# Exploring an antibody interface with an ArsR-family regulator

The starting design was an antibody Fv modelled against an ArsR-family transcriptional regulator from Synechococcus elongatus. Its heavy chain sat over a target loop and the neighbouring strands, while its light chain reached from that loop onto a helix.

Target sequence: MNSAALAQVADYFKLLSESSRLQVLCTLKEGALSVSEIVAASGLGQANVSKHLKLLHQAGVVSRTPRQGCVYYEICDSTVFELCEVVSQRLVQHLAEQQAVLSHWR

Starting design: VH: EVQLVQSGAEVKKPGSSVKVSCKASGGSISDYAISWVRQAPGQGLEWMGVIKAELGRLNYAQKFQGRVTITADESTSTAYMELSSLRSEDTAVYYCARSLRTYSAFDYWGQGTLVTVSS VL: NFMLTQPHSVSESPGKTVTISCTRSSGSIGSFNVQWYQQRPGSAPTTVIYEGDKRPSGVPDRFSGSIDSSSNSASLTISGLKTEDEADYYCQSVDFSTQQAVFGGGTKLTVL

Modelled complex:
């Protein structure tokens, strides 16, 4: 993989490096929501939600659909959820291993 | 109380078409997704497609692409599924099912419409 | 594209516990919500579990759902089994690549 492709891969992973942005993504797992519905479901402030949706849209992870005074967002790239699941499984396993080691030393 | 009421049973000849209706009472379909799911005798559930009229969302299962047409009339709170070029293997109970969002769980199901295709 | 595989049938005695599995063939089972539907003979399906482990109002708490990432499967567990639980059970998830709902093949639960 050349260095330009590596930079693109790195930029994609940066989308996952913010917990509030992941919270926004999680609200969309069941389909499209308006900005106000995402605010309500995530518990984040509207400016924060709008910033994250802009970044996710620019990266092609979500799409926008304008409708009667509202703008709806939905996932159009499901790769983000597969990556989060793989990482989450590893983190749970790692914590269990650390707990077993610490229990042994006591 | 939301209720999904489907049109009555139909008997059709091979090669014809059938159009099944699904009317929401006690609520509007404009804010919801309506899926169509069929079940052949003794068989499992088979998803056919979905419409979410408010978002202009329409998607069909590949198996039915070209034969199925799903529409909605928001003014009457009624969804429709039309299946063309009927064959004997299309004999099934056809259900409509509502969900809040396209991929959320179905919270209400119609009573089912038996479509029998016989020569 | 993926499949959800369920056992064709399971049986157990009243008062006992039964578990019905739903294994996803590719992609992670935990990436999207899994639903479970109950269908009694001659009736439309009804939801007994949504979002992997949540019960709709009116569903008894002896119905529970879980996700096991190591086996890439979802499970429906019914404790305190009653004869009224005799039904077909279907799991369901989403194939985002094709934007389709996917049902498991169904499991006939017999209560003997």
């Amino acid at each position: 993989m050349n260095s330009a492709a590596l930079a693109q891969v790195a930029d994609y992973f940066k989308l996952l490096s913010e917990s509030s942005r992941l919270q926004v993504l999680c609200t969309l797992k069941e389909g499209a929501l308006s900005v106000s519905e995402i605010v309500a479901a995530s518990g984040l402030g509207q400016a924060n939600v709008s910033k994250h949706l802009k970044l996710l849209h620019q990266a092609g992870v979500v799409s926008r659909t304008p409708r009667q005074g509202c703008v709806y967002y939905e996932i159009c790239d499901s790769t983000v959820f597969e990556l989060c699941e793989v990482v989450s499984q590893r983190l749970v396993q790692h914590l269990a291993e650390q707990q077993a080691v610490l229990s042994h030393w006591r | 109380e939301v209720q999904l009421v489907q049109s009555g049973a139909e008997v059709k000849k091979p090669g014809s078409s059938v159009k099944v209706s699904c009317k929401a009472s006690g609520g509007s379909i404009s804010d919801y997704a309506i899926s169509w799911v069929r079940q052949a005798p003794g068989q499992g559930l088979e998803w056919m497609g979905v419409i979410k009229a408010e978002l202009g969302r329409l998607n069909y299962a590949q198996k039915f692409q070209g034969r199925v047409t799903i529409t909605a009339d928001e003014s009457t709170s009624t969804a429709y599924m039309e299946l063309s070029s009927l064959r004997s293997e299309d004999t099934a109970v056809y259900y409509c099912a509502r969900s809040l969002r396209t991929y959320s769980a179905f919270d209400y199901w119609g009573q089912g419409t038996l479509v029998t295709v016989s020569s | 594209n993926f499949m959800l595989t369920q056992p064709h049938s399971v049986s157990e005695s009243p008062g006992k516990t039964v578990t019905i599995s739903c294994t996803r063939s590719s992609g992670s089972i935990g990436s999207f919500n899994v639903q479970w539907y109950q269908q009694r003979p001659g009736s439309a399906p009804t939801t007994v579990i949504y979002e992997g482990d949540k019960r709709p109002s009116g569903v008894p708490d002896r119905f529970s759902g879980s996700i096991d990432s190591s086996s890439n499967s979802a499970s429906l567990t019914i404790s305190g089994l009653k004869t009224e639980d005799e039904a077909d059970y279907y799991c369901q998830s989403v194939d985002f690549s094709t934007q389709q709902a996917v049902f498991g093949g169904g499991t006939k639960l017999t209560v003997l």

Residues are numbered sequentially along each chain, not by an antibody numbering scheme. All structures and binding effects here were computed, so experiments might tell a different story.

Both chains converged on target Glu30. Heavy-chain Arg101, Tyr103 and Ser104 gathered around it, light-chain Asn33 hydrogen-bonded to it, and light-chain Glu51 placed another negative charge nearby. To one side, CDR-H2 met target Tyr72 and Glu74. To the other, light-chain Phe32 and Phe96 covered target Ile75, Ser78 and Phe81.

A script made each variant from the best design so far, called the incumbent.

## Light-chain serine 28 to threonine and asparagine 33 to leucine

With light-chain serine 28 changed to threonine and asparagine 33 to leucine, predicted recognition of the target was far poorer than in the starting design. Ser28 had made a backbone hydrogen bond with target Glu82, and Asn33 had bonded to target Glu30. Threonine keeps a hydroxyl, whereas leucine has no polar side-chain group. The variant could not be placed reliably, leaving its contacts unknown.

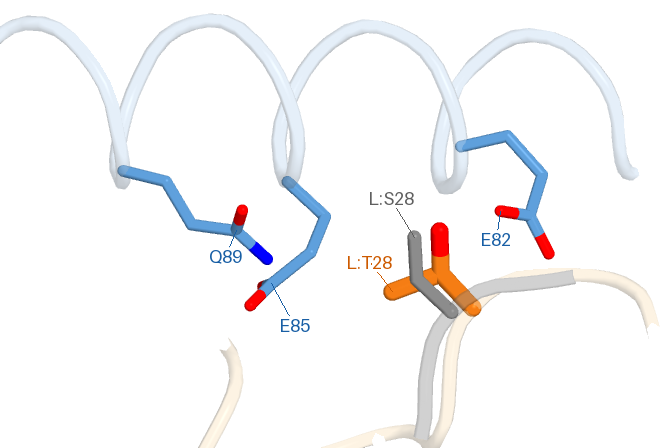
Light-chain serine 28 (gray) to threonine (orange), overlaid on the earlier pose, with target Glu82, Glu85 and Gln89 in blue. Here and below, any dashes link polar atoms that lie close in one sampled model; the text follows the consensus of the predictions, so the two can differ.

## Light-chain asparagine 33 to leucine

The binder bearing only light-chain asparagine 33 to leucine was predicted to stick far worse than the incumbent. Again no dependable pose emerged, so this mutation alone could account for the previous result. Replacing a hydrogen-bonding amide with hydrocarbon probably left target Glu30 short of a polar partner, which is costly for an enclosed charge.

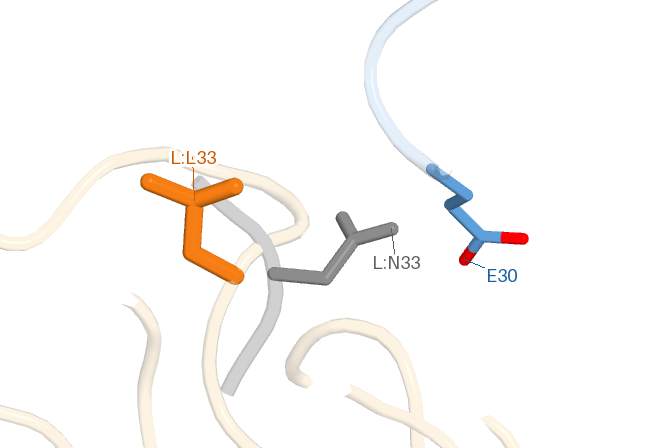
Light-chain asparagine 33 to leucine, overlaid on the earlier pose beside target Glu30.

## Heavy-chain tyrosine 103 to glutamate and light-chain glutamate 51 to arginine

If tested, heavy-chain tyrosine 103 to glutamate with light-chain glutamate 51 to arginine was expected to come out far behind the incumbent. Tyr103 had rested against target Glu30 and Gly31, sharing a backbone hydrogen bond with the former. Arginine at light-chain 51 removed one negative charge near target Glu30, but the new glutamate introduced another and sacrificed a ring. Without a trustworthy structure, or either mutation alone, their effects could not be separated.

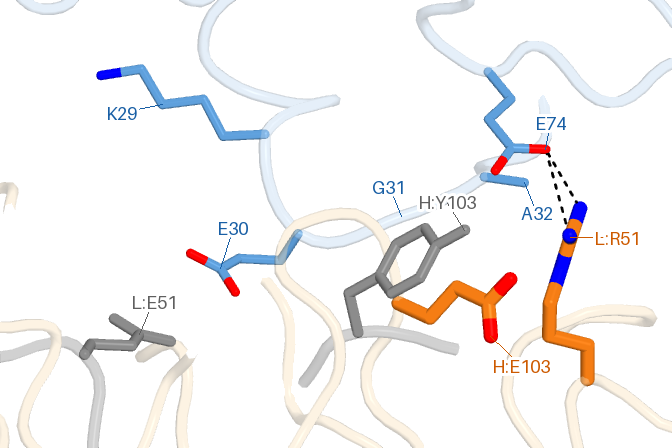
Heavy-chain tyrosine 103 to glutamate and light-chain glutamate 51 to arginine, with target Lys29, Glu30 and Gly31.

## Heavy-chain glutamate 54 to asparagine and light-chain serine 28 to phenylalanine

In the variant combining heavy-chain glutamate 54 to asparagine with light-chain serine 28 to phenylalanine, computed recognition improved over the incumbent. Where Ser28 had offered a backbone hydrogen bond, Phe28 lay across target Glu82, Glu85 and Val86. Even an acidic helix can support a ring, since glutamates have hydrocarbon stems.

Heavy-chain position 54 gave up its hydrogen bond to target Tyr72 and only grazed Arg67, while light-chain Ser69 lost its bond to target Gln89. The new packing plausibly outweighed these losses, though neither mutation was isolated. Both were carried forward.

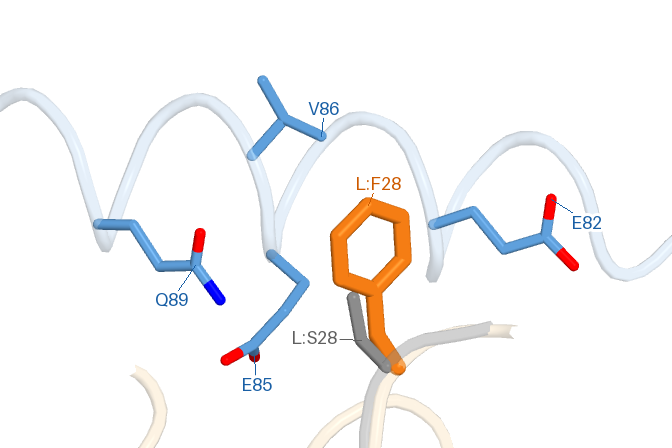
Light-chain serine 28 to phenylalanine, with target Glu82, Glu85, Val86 and Gln89.

## Heavy-chain arginine 101 to isoleucine and light-chain phenylalanine 32 to arginine

The binder carrying heavy-chain arginine 101 to isoleucine and light-chain phenylalanine 32 to arginine was predicted to hold on far worse than the incumbent. Arg101 had formed a salt bridge with target Glu30 and a hydrogen bond to the backbone of target Thr27, neither available to isoleucine's side chain. Phe32 had leaned on target Ser78 and Phe81, an uncharged patch that probably suited a ring better than arginine. Either change might explain why no convincing pose was found.

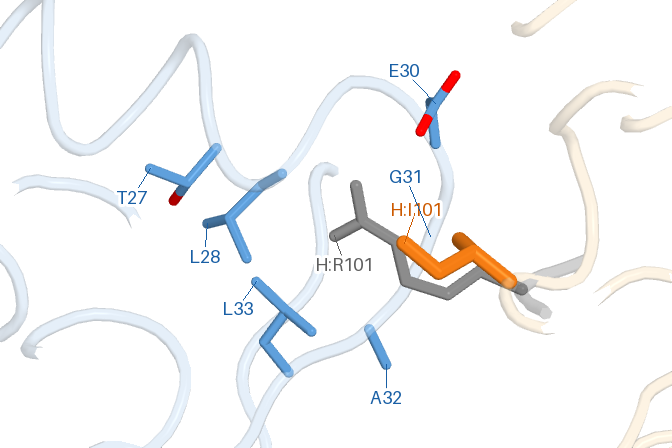
Heavy-chain arginine 101 to isoleucine, overlaid on the earlier pose near target Thr27, Glu30, Gly31 and Leu33.

## Light-chain asparagine 33 to serine and phenylalanine 96 to aspartate

In a test, light-chain asparagine 33 to serine plus phenylalanine 96 to aspartate would be expected to finish far behind the incumbent. Its position on the target was uncertain. Serine may have been too short to preserve the bond to target Glu30, and aspartate put a charge where Phe96 had covered target Ile75, Cys76 and Ser78.

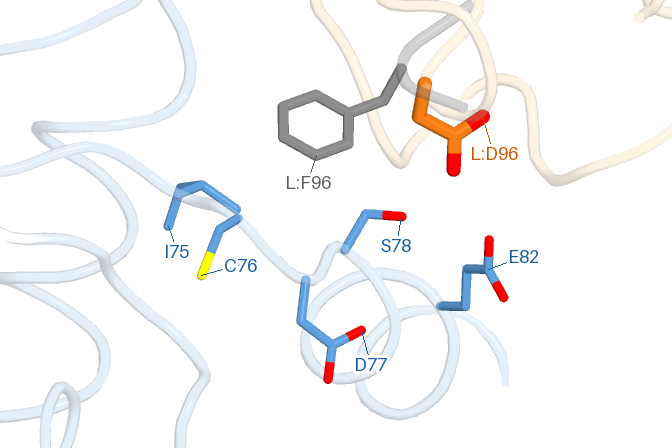
Light-chain phenylalanine 96 to aspartate, overlaid on the earlier pose near target Ile75, Cys76, Asp77 and Ser78.

## Heavy-chain arginine 57 to tyrosine and light-chain serine 97 to histidine

With heavy-chain arginine 57 to tyrosine and light-chain serine 97 to histidine, modelled recognition was better than in the incumbent. Arg57 had formed a salt bridge with target Glu74. Tyr57 hydrogen-bonded to that residue instead and packed against it and target Ala32 and Tyr72.

Nearby, heavy-chain Lys52 gained a salt bridge and Asn54 a hydrogen bond to target Glu37, while heavy-chain Leu55 reached target Ala32. Light-chain position 97 made no lasting contact before or after, so a closer CDR-H2 fit was the likelier, though unproven, explanation. Both mutations joined the incumbent.

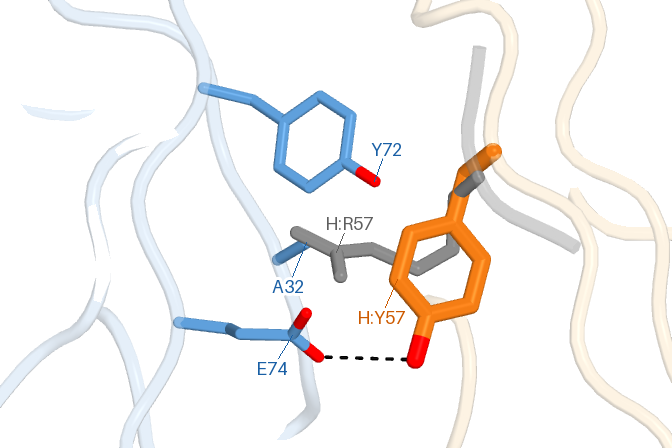
Heavy-chain arginine 57 to tyrosine, with the old binder overlaid on the new pose beside target Ala32, Tyr72 and Glu74.

## Heavy-chain threonine 102 to proline

The binder bearing heavy-chain threonine 102 to proline was predicted to stick better than the incumbent, and replaced it. Thr102 had shared a backbone hydrogen bond with target Glu30, whereas proline nestled against target Gly31. Heavy-chain Tyr57 lost its packing against target Glu74, and light-chain Ser69 lost a bond to target Gln89 that came and went between models. The contacts alone did not explain the gain, but proline may have stiffened CDR-H3 in a useful shape.

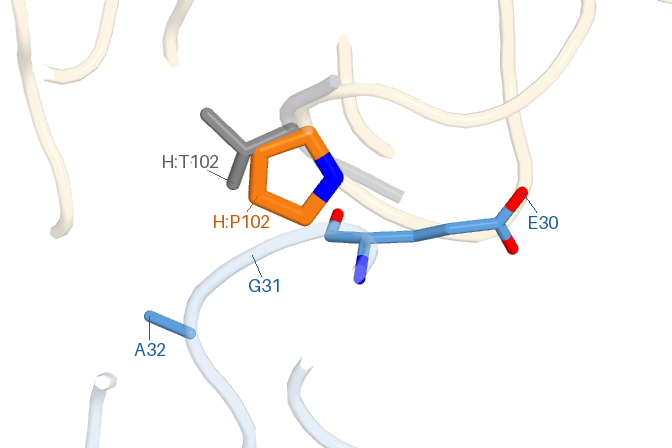
Heavy-chain threonine 102 to proline, with target Glu30, Gly31 and Ala32.

## Heavy-chain tyrosine 57 to phenylalanine and light-chain phenylalanine 28 to tyrosine

If tested, heavy-chain tyrosine 57 to phenylalanine with light-chain phenylalanine 28 to tyrosine was expected to come out about level with the incumbent. The heavy-chain ring still met target Ala32 and Tyr72, and the light-chain ring still covered target Glu82, Glu85 and Val86. Light-chain Ser31 added contact with target Phe81. The rings seemed to matter more than their hydroxyls, and the incumbent stayed.

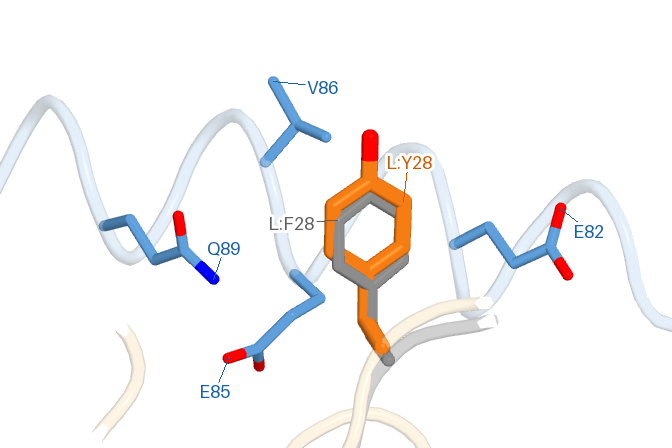
Light-chain phenylalanine 28 to tyrosine, with target Glu82, Glu85, Val86 and Gln89.

## Heavy-chain leucine 55 to valine

In the heavy-chain leucine 55 to valine variant, predicted recognition was poorer than in the incumbent. Leucine had spanned target Ala32, Leu33, Ser34 and Tyr72. Valine retained the last two and picked up target Cys70, but let go of Ala32 and Leu33. Both side chains are hydrophobic, so leucine's longer reach toward the loop probably made the difference.

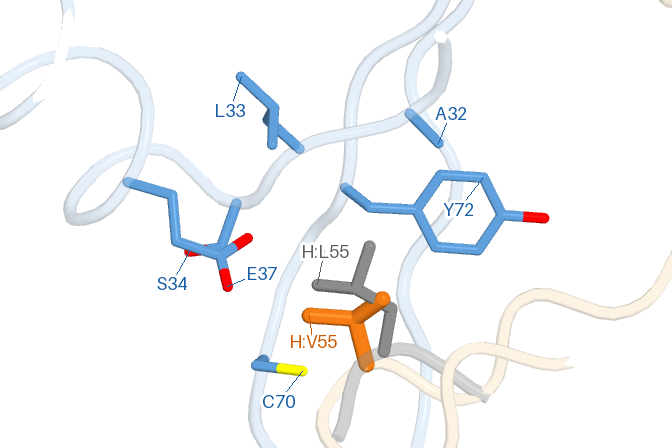
Heavy-chain leucine 55 to valine, with target Ala32, Leu33, Ser34, Cys70 and Tyr72.

## Light-chain phenylalanine 28 to histidine and serine 31 to aspartate

The binder with light-chain phenylalanine 28 to histidine and serine 31 to aspartate was computed to grip less well than the incumbent. His28 merely brushed target Glu82, giving up phenylalanine's broad contact with the helix. Asp31 preserved the backbone hydrogen bond to target Lys29 but brought a negative charge close to target Glu85. Lost packing, repulsion or both apparently outweighed new hydrogen bonds from light-chain Ser69 to target Glu85 and Gln89.

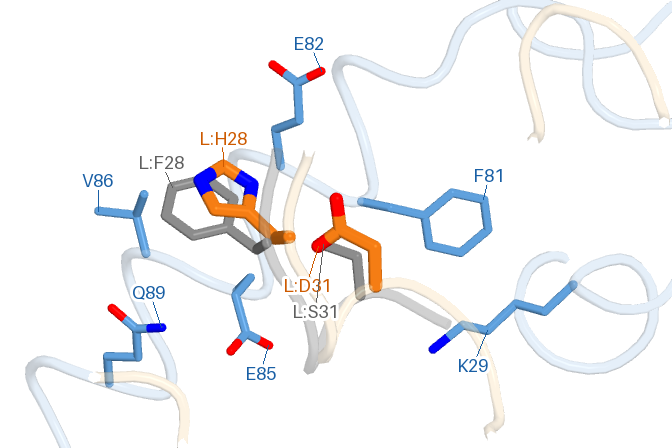
Light-chain serine 31 to aspartate and phenylalanine 28 to histidine, with target Lys29, Glu82, Glu85 and Val86.

## Heavy-chain serine 104 to threonine and light-chain valine 94 to leucine

Put to a test, heavy-chain serine 104 to threonine with light-chain valine 94 to leucine would be expected to trail the incumbent. Thr104 kept serine's contact with target Glu30 and added a hydrogen bond, while Leu94, like valine, hardly met the target.

The surroundings shifted too. Light-chain Asn33 packed against target Glu30, and light-chain Glu51 no longer sat close to it. Heavy-chain Arg101 traded its salt bridge with that glutamate for a bond to the backbone of target Thr27, which may have cost more than the other changes gained.

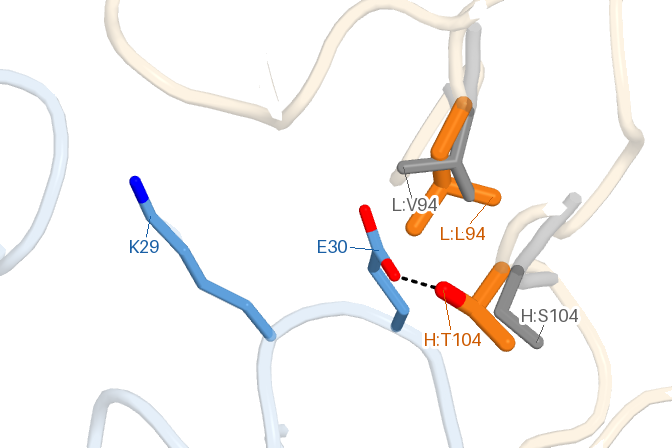
Heavy-chain serine 104 to threonine and light-chain valine 94 to leucine, with target Lys29 and Glu30.

## Light-chain phenylalanine 32 to isoleucine and phenylalanine 96 to arginine

With light-chain phenylalanine 32 to isoleucine and phenylalanine 96 to arginine, modelled recognition was far poorer than in the incumbent. Phe32 had rested on target Lys29 and Phe81, and Phe96 on target Ile75. No reliable arrangement emerged without them, perhaps because isoleucine lacked a flat face or arginine's charge was unsuited to the hydrophobic contact.

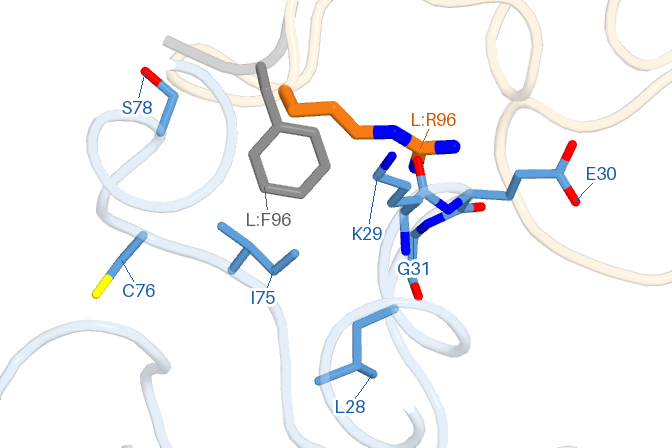
Light-chain phenylalanine 96 to arginine, overlaid on the earlier pose near target Lys29, Ile75, Cys76 and Ser78.

## Heavy-chain serine 104 to arginine

The binder bearing heavy-chain serine 104 to arginine was predicted to stick far worse than the incumbent. Serine had sat directly against target Glu30, where a positive charge might seem welcome. Yet the variant found no credible pose, suggesting that arginine was too bulky for this crowded spot.

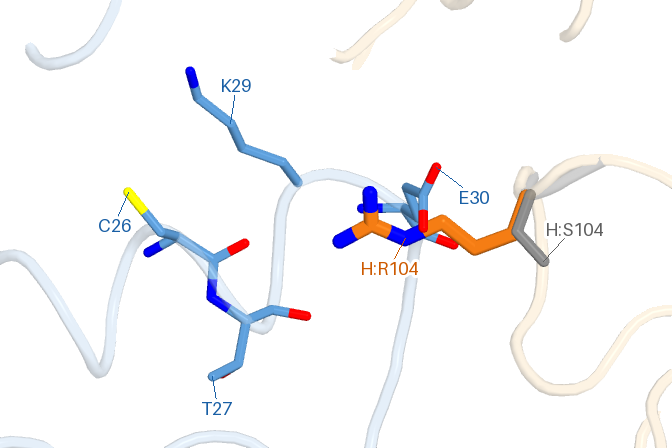
Heavy-chain serine 104 to arginine, overlaid on the earlier pose near target Cys26, Thr27, Lys29 and Glu30.

## Heavy-chain proline 102 to alanine and light-chain glutamine 99 to leucine

If tested, heavy-chain proline 102 to alanine with light-chain glutamine 99 to leucine was expected to fall behind the incumbent. Proline had pressed against target Gly31, but alanine only skimmed it and Glu30. Leu99 touched target Glu74 in place of glutamine's hydrogen bond to the backbone of target Ile75.

Heavy-chain Tyr57 regained contact with target Glu74. However, heavy-chain Arg101 again exchanged its salt bridge for a bond to target Thr27, and heavy-chain Gly56 lost a backbone bond to target Arg67. These losses or a looser CDR-H3 could have been responsible.

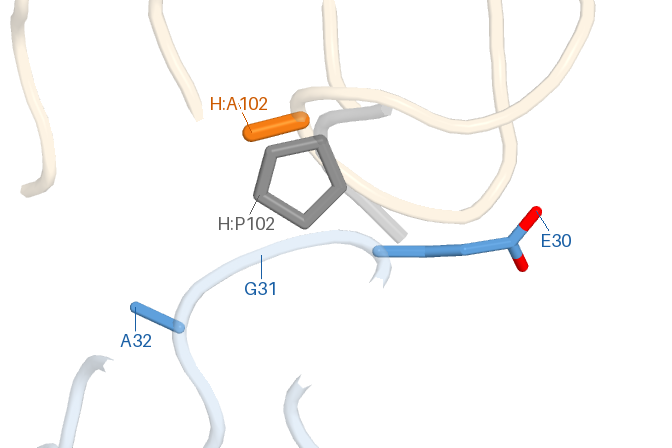
Heavy-chain proline 102 to alanine, with target Glu30, Gly31 and Ala32.

## The final design

The best design overall was the incumbent established by heavy-chain threonine 102 to proline. It also carried heavy-chain glutamate 54 to asparagine and arginine 57 to tyrosine, plus light-chain serine 28 to phenylalanine and serine 97 to histidine. Its predicted binding was far better than the starting design's, and its interface was modelled with confidence.

Final sequence: VH: EVQLVQSGAEVKKPGSSVKVSCKASGGSISDYAISWVRQAPGQGLEWMGVIKANLGYLNYAQKFQGRVTITADESTSTAYMELSSLRSEDTAVYYCARSLRPYSAFDYWGQGTLVTVSS VL: NFMLTQPHSVSESPGKTVTISCTRSSGFIGSFNVQWYQQRPGSAPTTVIYEGDKRPSGVPDRFSGSIDSSSNSASLTISGLKTEDEADYYCQSVDFHTQQAVFGGGTKLTVL

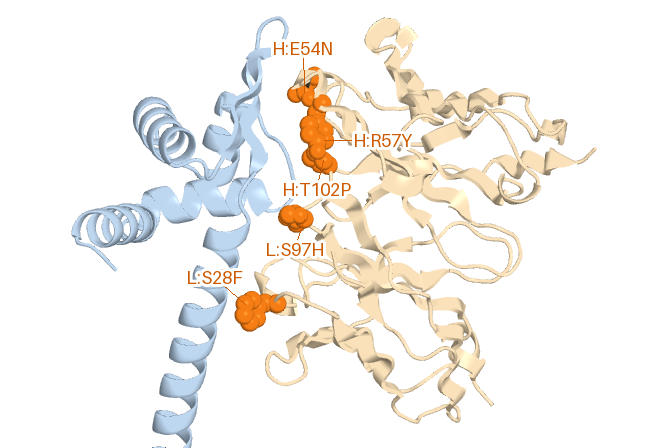
The final complex, with the target pale blue, the binder pale orange and side chains that differ from the start as orange spheres.

## What this target wants from a binder

At the centre, the predictions favored a snug polar setting for target Glu30: a salt bridge from heavy-chain Arg101, a hydrogen bond from light-chain Asn33 and a small serine at heavy-chain 104. Heavy-chain Pro102 and Tyr103 supplied packing against the same loop.

On the flanks, they favored hydrophobic reach and aromatic faces. That meant leucine at heavy-chain 55, tyrosine or phenylalanine at heavy-chain 57 against target Ala32 and Tyr72, and either ring at light-chain 28 against the acidic helix. Light-chain Phe32 and Phe96 also appeared worth keeping, although the evidence for all these rings came from paired mutations.

The predictions argued against leucine at light-chain 33, bulk at heavy-chain 104 and shortening heavy-chain 55. Less directly, they discouraged replacing interface rings with charged residues, adding an acid beside target Glu85, or gaining a contact at the expense of the salt bridge to target Glu30.